Engineer: The target is the thiamine biosynthesis protein ThiS from Myxococcota.

Target sequence: MGLRLACRPLKPIDARRAREYAKHAMPSVHLTRHLYTFFPHLEGQHLIVEASTAGEVVAALEKLAPGIGFYICDERGRLRTHVNIFVGKQMIRDRKGLTDAVAADDEVHILQALSGG

Starting minibinder: PRRRFTRADKEALTAAVIEALERDGEPLDDDDRADVDRMADARYEYAKEHPDAPVSERELRRMHDIVYETVRADVRAKRANR

Predicted starting complex, target first:
């Protein structure tokens, strides 16, 4: 009962207001340099994307560089084991759904450990 | 010297990473093999859209290492959860 109220997207947000809000959510994104080996055109760019969750950041990157999302997430959309996403100084908590919120002035870091563990 | 990343390079990358993982004792299923191929294919698709984006032998070795480590980490995580 309480879960339905707490998780309710059924209360329709004004679609115009929602579009305007999402349009202004423009976090900066910083990629591990290993991704530039695969997508050289991204190196040296100041990446700013339209996104309000960690998952939307990845989806926005996919639009900029088709295929990059598969280096960040597996085919099920889950964050790869050796990849971490930070929103500011906070590591994201939801590695499976990538639902962590991202604000317009946040800096998002996508980091990749090279050596296994 | 730098050169174009070709379909043959994509196929060689896929085969080399799979062979290295199996040689190093990592049990791969069909999903893991497809995973390697999709990562290599993404770079090949990039090369088709950027015909003047050459690669060096050093960059090819780096690609191999990154794909290898990515898939190894995921394979090991699956094994740890079983």
């Amino acid at each position: 009962m309480g879960l339905r109220l707490a998780c309710r997207p059924l209360k329709p947000i004004d679609a115009r207001r929602a579009r305007e809000y999402a349009k202004h959510a423009m976090p900066s994104v910083h990629l591990t340099r290993h991704l530039y080996t695969f997508f050289p055109h991204l190196e040296g760019q100041h990446l700013i994307v339209e996104a309000s969750t960690a998952g939307e950041v990845v989806a926005a990157l996919e639009k900029l560089a088709p295929g990059i999302g598969f280096y960040i997430c597996d085919e099920r959309g889950r964050l790869r084991t050796h990849v971490n996403i930070f929103v500011g100084k906070q590591m994201i908590r939801d590695r499976k759904g990538l639902t962590d919120a991202v604000a317009a002035d946040d800096e998002v870091h996508i980091l990749q450990a090279l050596s296994g563990g | 010297p730098r050169r174009r990343f070709t379909r043959a390079d994509k196929e060689a990358l896929t085969a080399a990473v799979i062979e290295a993982l199996e040689r190093d004792g990592e049990p791969l299923d069909d999903d893991d093999r497809a995973d390697v191929d999709r990562m290599a294919d993404a770079r090949y698709e990039y090369a088709k859209e950027h015909p003047d984006a050459p690669v060096s032998e050093r960059e090819l070795r780096r690609m191999h290492d990154i794909v290898y480590e990515t898939v190894r980490a995921d394979v090991r995580a699956k094994r740890a959860n079983r």

Analyst: Every structure and binding outcome here is computed, and none is measured.

Engineer: The first trial makes M39E and E59R in the starting template. Binder Met39, in helix 2, rests against target Tyr71 and shares a backbone hydrogen bond with it. Binder Glu59, in helix 3, grazes target Thr37. What happens?

Analyst: The calculation strongly disfavors the pair, and no reliable binding mode emerges. Putting a charge against the tyrosine ring may be costly, but the two changes cannot be separated.

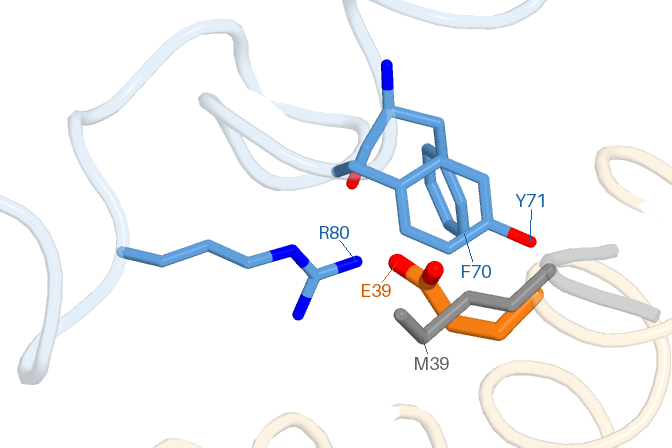
M39E overlaid on the template's pose near target Phe70, Tyr71 and Arg80, with the old side chain gray, the new one orange and target residues blue. The close-ups each come from a single predicted structure, whose polar contacts are dashed; the description keeps to bonds found in a majority of the models.

Engineer: What about Y46L? Binder Tyr46, in helix 2, lies against target Phe39, Pro40 and His41 and hydrogen-bonds to the His41 backbone.

Analyst: Predicted affinity decreases sharply. Leucine still touches Pro40 and His41, but loses Phe39 and the hydrogen bond. Binder Asp74 also loses a bond to target Thr81. The site probably needs both tyrosine's broad ring and its hydroxyl.

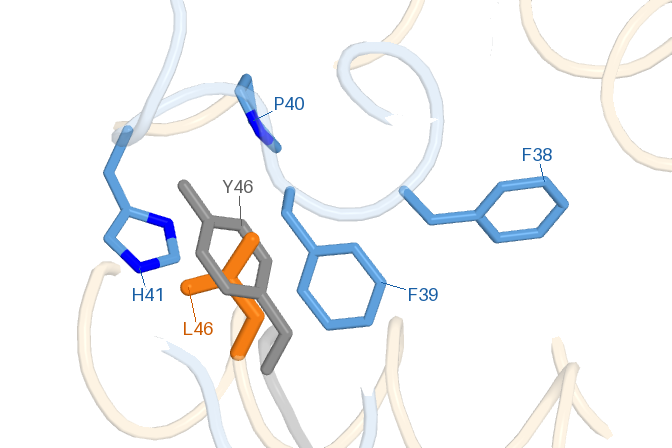
Y46L beside target Phe38, Phe39, Pro40 and His41.

Engineer: Next is R38I. Binder Arg38, in helix 2, lies along target Phe70 and Glu75 and forms a salt bridge with the glutamate.

Analyst: That is predicted to be severely damaging, leaving the binder's placement uncertain. A short, branched, neutral side chain presumably cannot replace one that both covers a ring and reaches an acid.

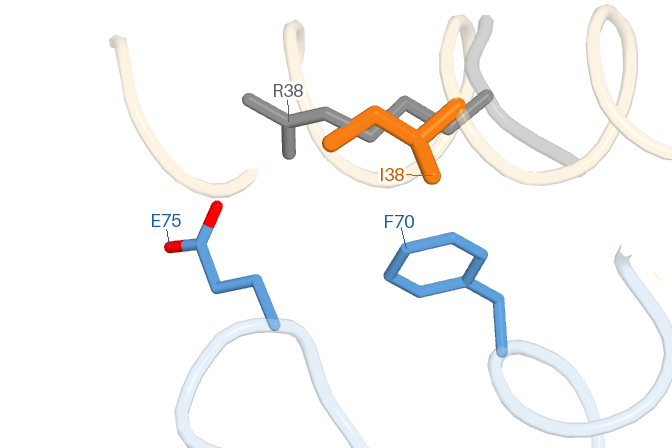
R38I with target Phe70 and Glu75.

Engineer: And T70H? Binder Thr70, in helix 3, sits against target Arg80 and His82, hydrogen-bonding to the latter.

Analyst: It is disfavored by the calculation. Histidine keeps a bond to His82, adds one to target Gln112, and touches target Tyr71 and Leu114. However, binder Asp74 loses its hydrogen bonds to target Thr81. The larger ring may gain its contacts by unsettling the next turn of the helix.

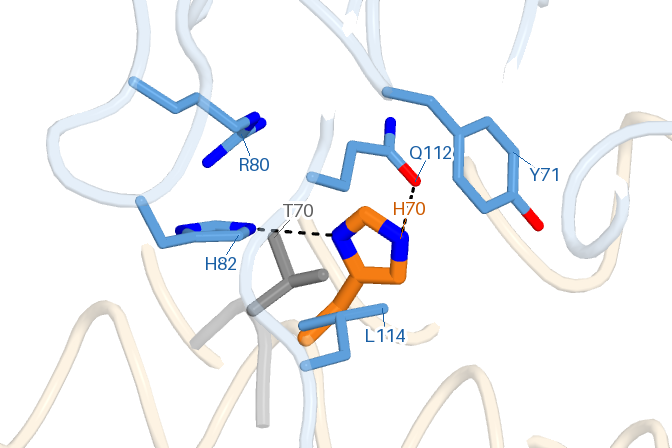
T70H among target Tyr71, Arg80, His82, Gln112 and Leu114.

Engineer: How does R38G fare, replacing the binder arginine that meets target Phe70 and Glu75?

Analyst: Predicted affinity decreases steeply. Glycine hardly reaches Phe70, the salt bridge is gone, and binder Asp35 now sits near the like-charged Glu75. As with isoleucine, losing the long, positive side chain is a likely cause, and glycine may also loosen the helix.

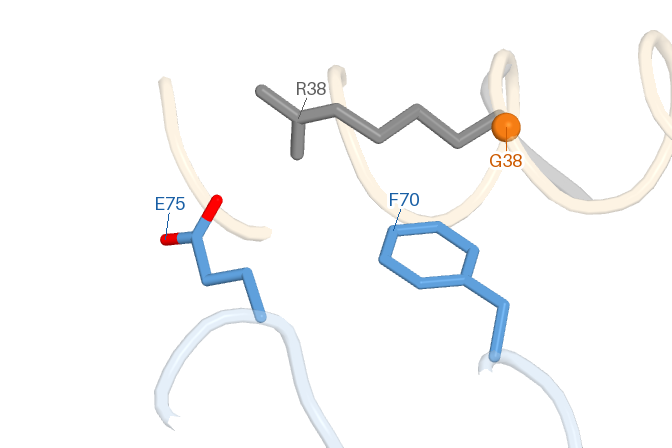
R38G near target Phe70 and Glu75.

Engineer: Consider E69D. Binder Glu69, in helix 3, only brushes target Leu114 and Ser115.

Analyst: The change is predicted to be damaging. Aspartate brushes the same residues plus target Gly117, and binder Arg62 gains a hydrogen bond to target Thr37. These contacts do not explain the loss, though aspartate generally suits helices less well than glutamate.

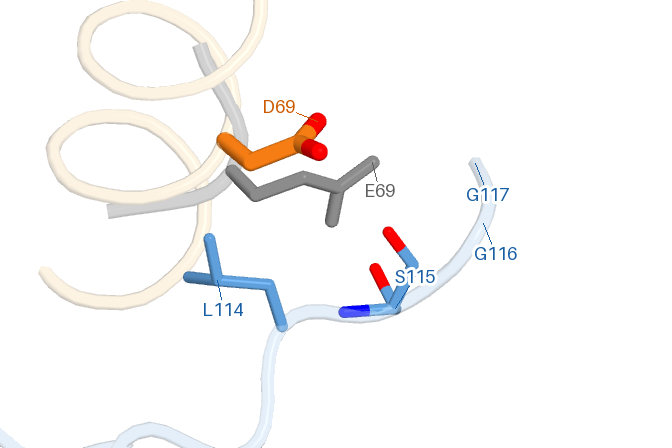
E69D alongside target Leu114, Ser115, Gly116 and Gly117.

Engineer: What does R43F do? Binder Arg43, in helix 2, leans on target Phe38.

Analyst: The calculation disfavors it heavily and finds no dependable pose. Pairing aromatic rings can help elsewhere, but a rigid ring may not fit where arginine's flexible chain does.

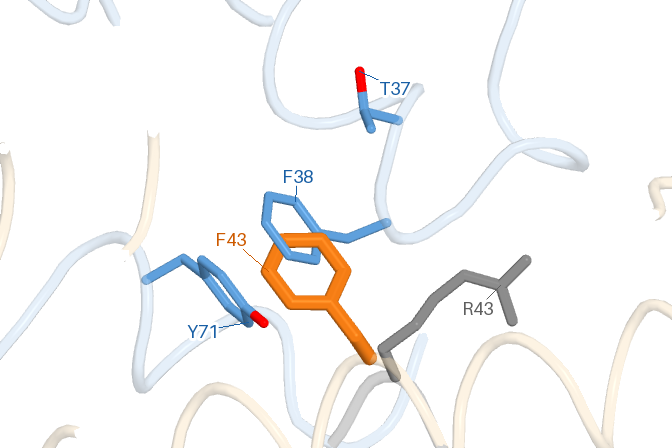
R43F overlaid on the template's pose near target Thr37, Phe38 and Tyr71.

Engineer: Now D35F. Binder Asp35, in helix 2, forms a salt bridge with target Arg80.

Analyst: Predicted affinity decreases. Phenylalanine settles against target Phe70, Arg80 and His82, but cannot keep the charge pair, and the bridge from binder Arg38 to target Glu75 disappears too. The added nonpolar contact apparently does not repay those losses.

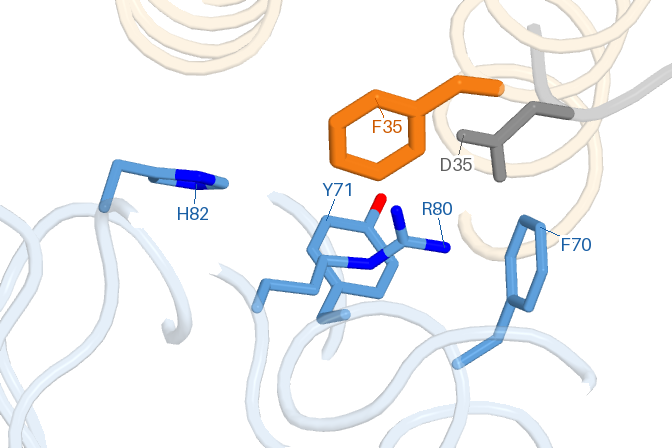
D35F with target Phe70, Tyr71, Arg80 and His82.

Engineer: This trial combines R38K and R62N. Binder Arg38 pairs with target Glu75 beside Phe70, while binder Arg62, in helix 3, hydrogen-bonds to target His34 and touches Thr37.

Analyst: Together they are disfavored by the calculation. Lysine preserves the contacts and the salt bridge, whereas asparagine loses His34 and scarcely reaches Thr37. Binder Asp74 also loses its bonds to target Thr81. Those lost hydrogen bonds could be the cause, so lysine's own effect remains open.

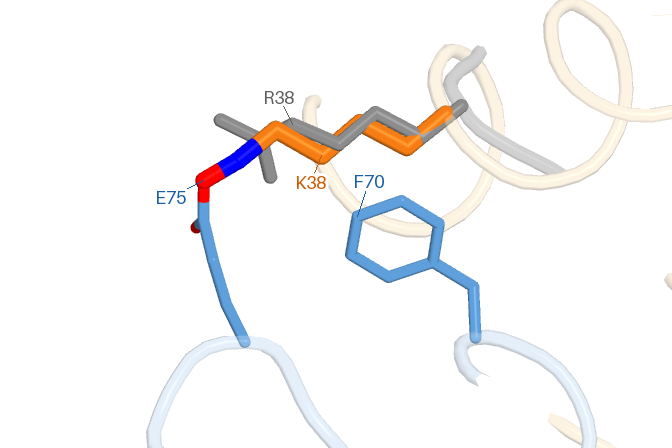
R38K beside target Phe70 and Glu75.

Engineer: What about R38M with A42G? These replace the same binder arginine at target Phe70 and Glu75, and binder Ala42, a turn along helix 2, which touches target Gly67.

Analyst: The combination is predicted to be damaging. Methionine still lies along Phe70 and Glu75 but makes no salt bridge, and binder Asp35 again sits near Glu75. Glycine only skims target Phe39, Pro66 and Gly67. The missing charge, the missing methyl group or both could be responsible.

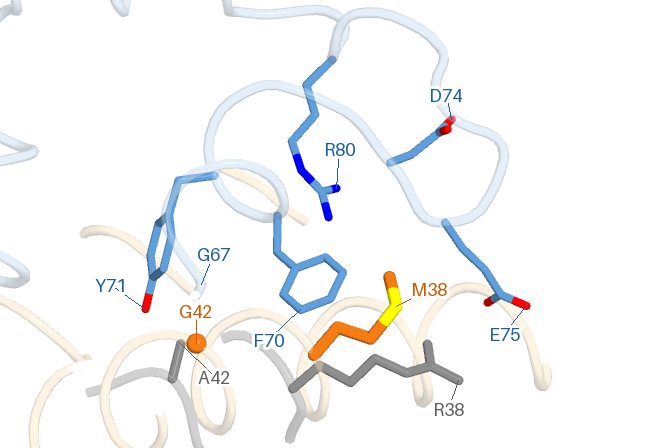
R38M and A42G near target Gly67, Phe70, Tyr71, Glu75 and Arg80.

Engineer: Next is I66N. Binder Ile66, in helix 3, nestles against target His34, Phe38 and Leu114.

Analyst: Predicted affinity increases, and this design becomes the template. Asparagine stays against Phe38 and hydrogen-bonds to target Gln112. Binder Glu59 gains contact with target Thr37, while binder Met63 loses Thr37 and Val67 loses Phe38. A small amide with a polar partner seems to suit this spot, even at the cost of some hydrophobic contact.

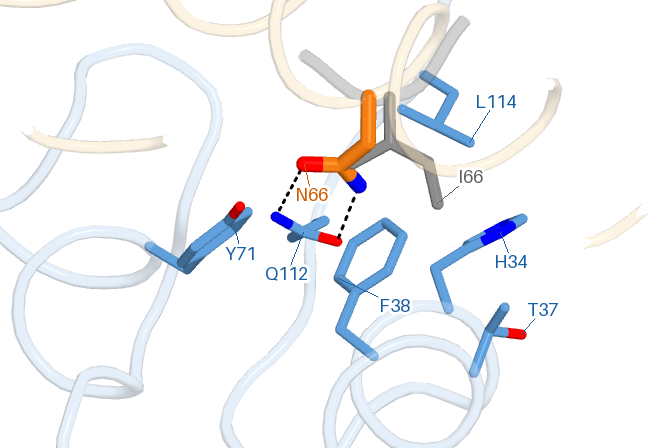
I66N among target His34, Phe38, Gln112 and Leu114.

Engineer: And E45R? Binder Glu45, in helix 2, has no lasting contact with the target.

Analyst: The calculation favors it, so Arg45 joins Asn66 in the template. Arginine only grazes target Gly67 and Phe70, and binder Arg62 loses contact with target Thr37. The contacts offer little explanation, although reversing the charge might improve the electrostatics at this edge.

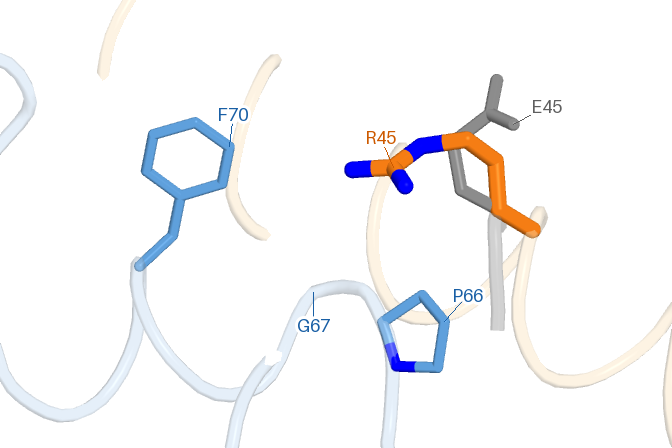
E45R near target Pro66, Gly67 and Phe70.

Engineer: How about D35E with A77V? Binder Asp35 pairs with target Arg80, and binder Ala77, in helix 3, touches target Thr81.

Analyst: A large decrease in affinity is predicted. Both interactions survive, but the longer Glu35 lies close to the negative target Glu75. That repulsion may contribute, as may valine's poorer fit in a helix. The trial isolates neither.

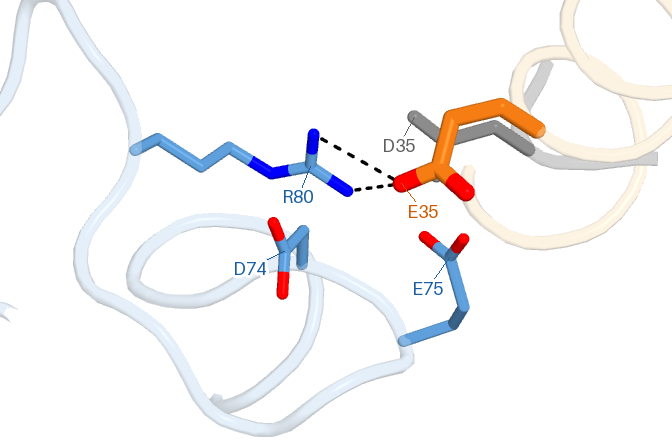
D35E with target Asp74, Glu75 and Arg80.

Engineer: Then R45Y with T70Y? Binder Arg45 grazes target Gly67 and Phe70, and binder Thr70 contacts target Arg80 and hydrogen-bonds to His82.

Analyst: This is predicted to be very damaging, with no trustworthy arrangement of the complex. Crowding at binder position 70 would agree with the histidine result, but giving up Arg45 may matter too.

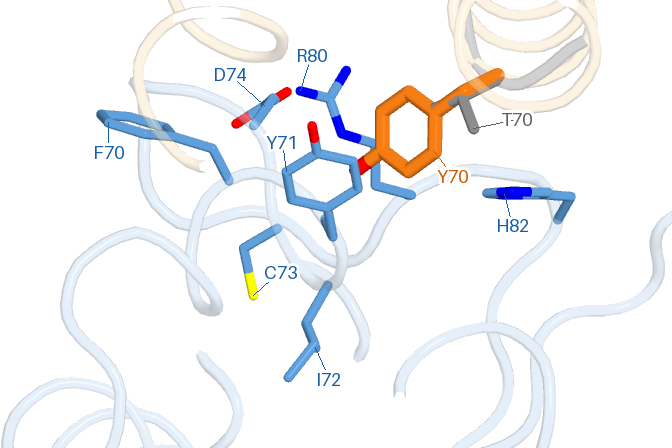
T70Y overlaid on the template's pose near target Phe70, Tyr71, Arg80 and His82.

Engineer: Consider E59I with D65E, both in helix 3. Binder Glu59 rests on target Thr37, while binder Asp65 makes no persistent target contact.

Analyst: The pair is predicted to be advantageous, and both enter the template. Ile59 lightly touches target Thr37 and Phe38, and Glu65 remains out of steady contact. The gains appear in helix 2: binder Arg45 forms a salt bridge with target Glu62, binder Arg43 reaches target Phe39, and binder Tyr46 reaches target Ala65. The binder may be seated better, though neither change can be credited alone.

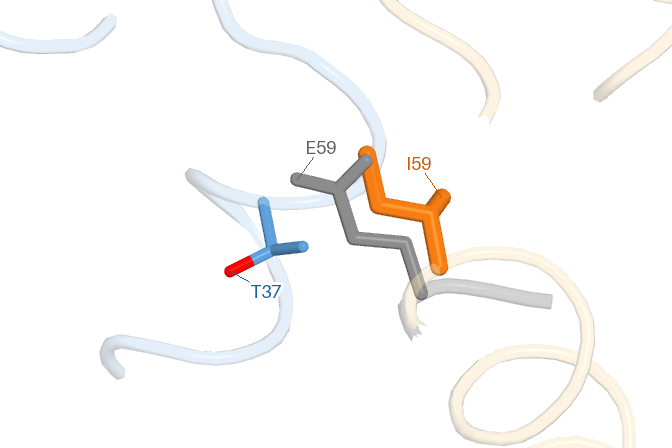
E59I next to target Thr37.

Engineer: What happens with P54I and D74Q? Binder Pro54, in a loop, touches target Pro40. Binder Asp74, in helix 3, forms a salt bridge with target Arg80 and hydrogen-bonds to the backbone and side chain of Thr81.

Analyst: Predicted affinity decreases, and the binder adopts a different pose. Ile54 now brushes target Phe70, while Gln74 has no stable partner. Losing the acid's anchoring or the proline's rigidity could each plausibly move the binder.

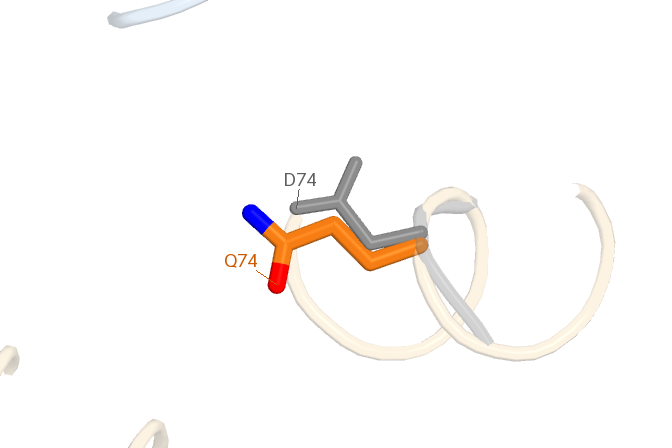
D74Q with the old binder overlaid on the new pose, where no target residue is close enough to be drawn.

Engineer: And A42L? In the current template, binder Ala42 sits against target Gly67 and Phe70.

Analyst: The calculation disfavors it. Leucine keeps both neighbors, and binder Asp35 and Met39 gain contact with Phe70, but binder Arg38 loses its contact and salt bridge with target Glu75. The extra bulk probably shifts helix 2 enough to break that pairing.

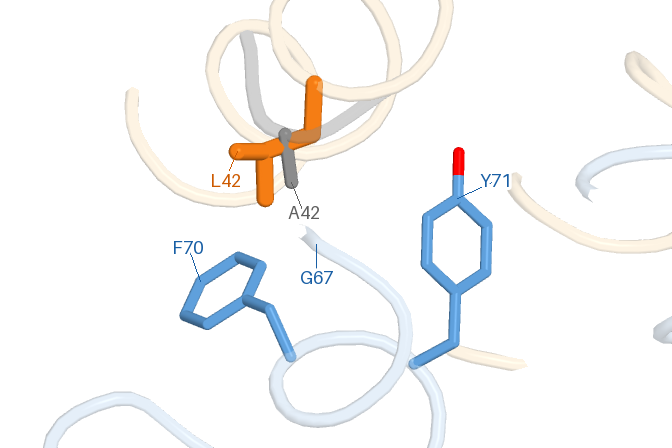
A42L beside target Gly67, Phe70 and Tyr71.

Engineer: What about D35N with T70R? Binder Asp35 pairs with target Arg80 while lying near Glu75, and binder Thr70 touches Arg80 and hydrogen-bonds to target His82.

Analyst: Predicted affinity decreases greatly, and no convincing pose is found. The pair removes a negative charge and adds a bulky positive one in the neighborhood of Arg80. Either could outweigh any relief from repulsion by Glu75.

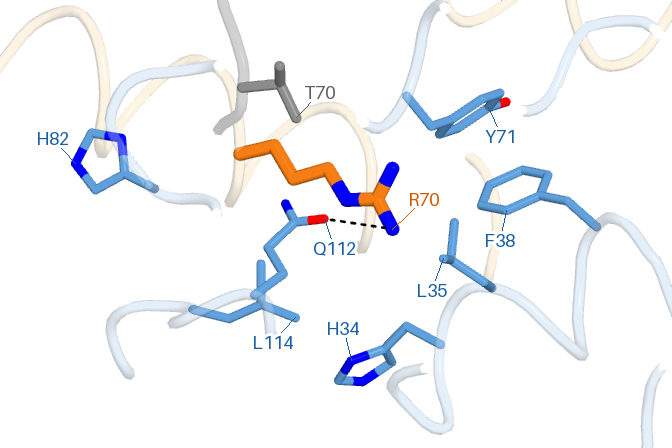
T70R among target Phe38, Tyr71, His82, Gln112 and Leu114.

Engineer: Which design is best overall?

Analyst: The template carrying E45R, E59I, D65E and I66N. It is strongly favored over the starting design by the calculation, and its interface is predicted with confidence.

Final sequence: PRRRFTRADKEALTAAVIEALERDGEPLDDDDRADVDRMADARYRYAKEHPDAPVSERILRRMHENVYETVRADVRAKRANR

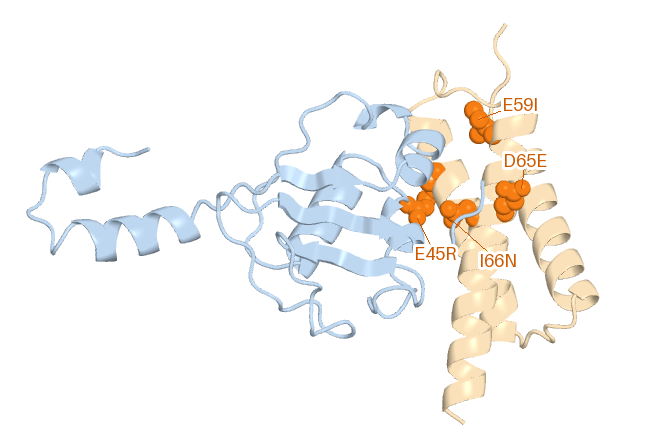
The final complex, with the target pale blue, the binder pale orange and side chains that differ from the start as orange spheres.

Engineer: What does this target want from a binder?

Analyst: Along binder helix 2, the predictions favor matched charges around a closely fitted center. Asp35 pairs with target Arg80, the long, positive Arg38 crosses target Phe70 to Glu75, and Arg45 reaches target Glu62. Between them, binder Met39 meets target Tyr71, a small Ala42 fits against target Gly67 and Phe70, and a flexible Arg43 lies on target Phe38 and Phe39. Binder Tyr46 supplies a ring and hydrogen bonds at target Phe39, Pro40 and His41.

Along helix 3, they favor compact polar residues: binder Asn66 for target Gln112, Thr70 for target His82, and Asp74 for target Arg80 and Thr81. Binder Arg62, Met63 and Asn66 also cover target Phe38. Ile59 and Glu65 are supported only as a pair, and the evidence for keeping Met39 and Asp74 also comes from paired changes.

The predictions argue against removing the charge at binder position 38, adding bulk at 35, 42 or 70, placing phenylalanine at 43, or swapping Tyr46 for leucine or Glu69 for aspartate. Extra contact is generally disfavored when it costs the salt bridges and hydrogen bonds around target Glu75, Arg80 and Thr81.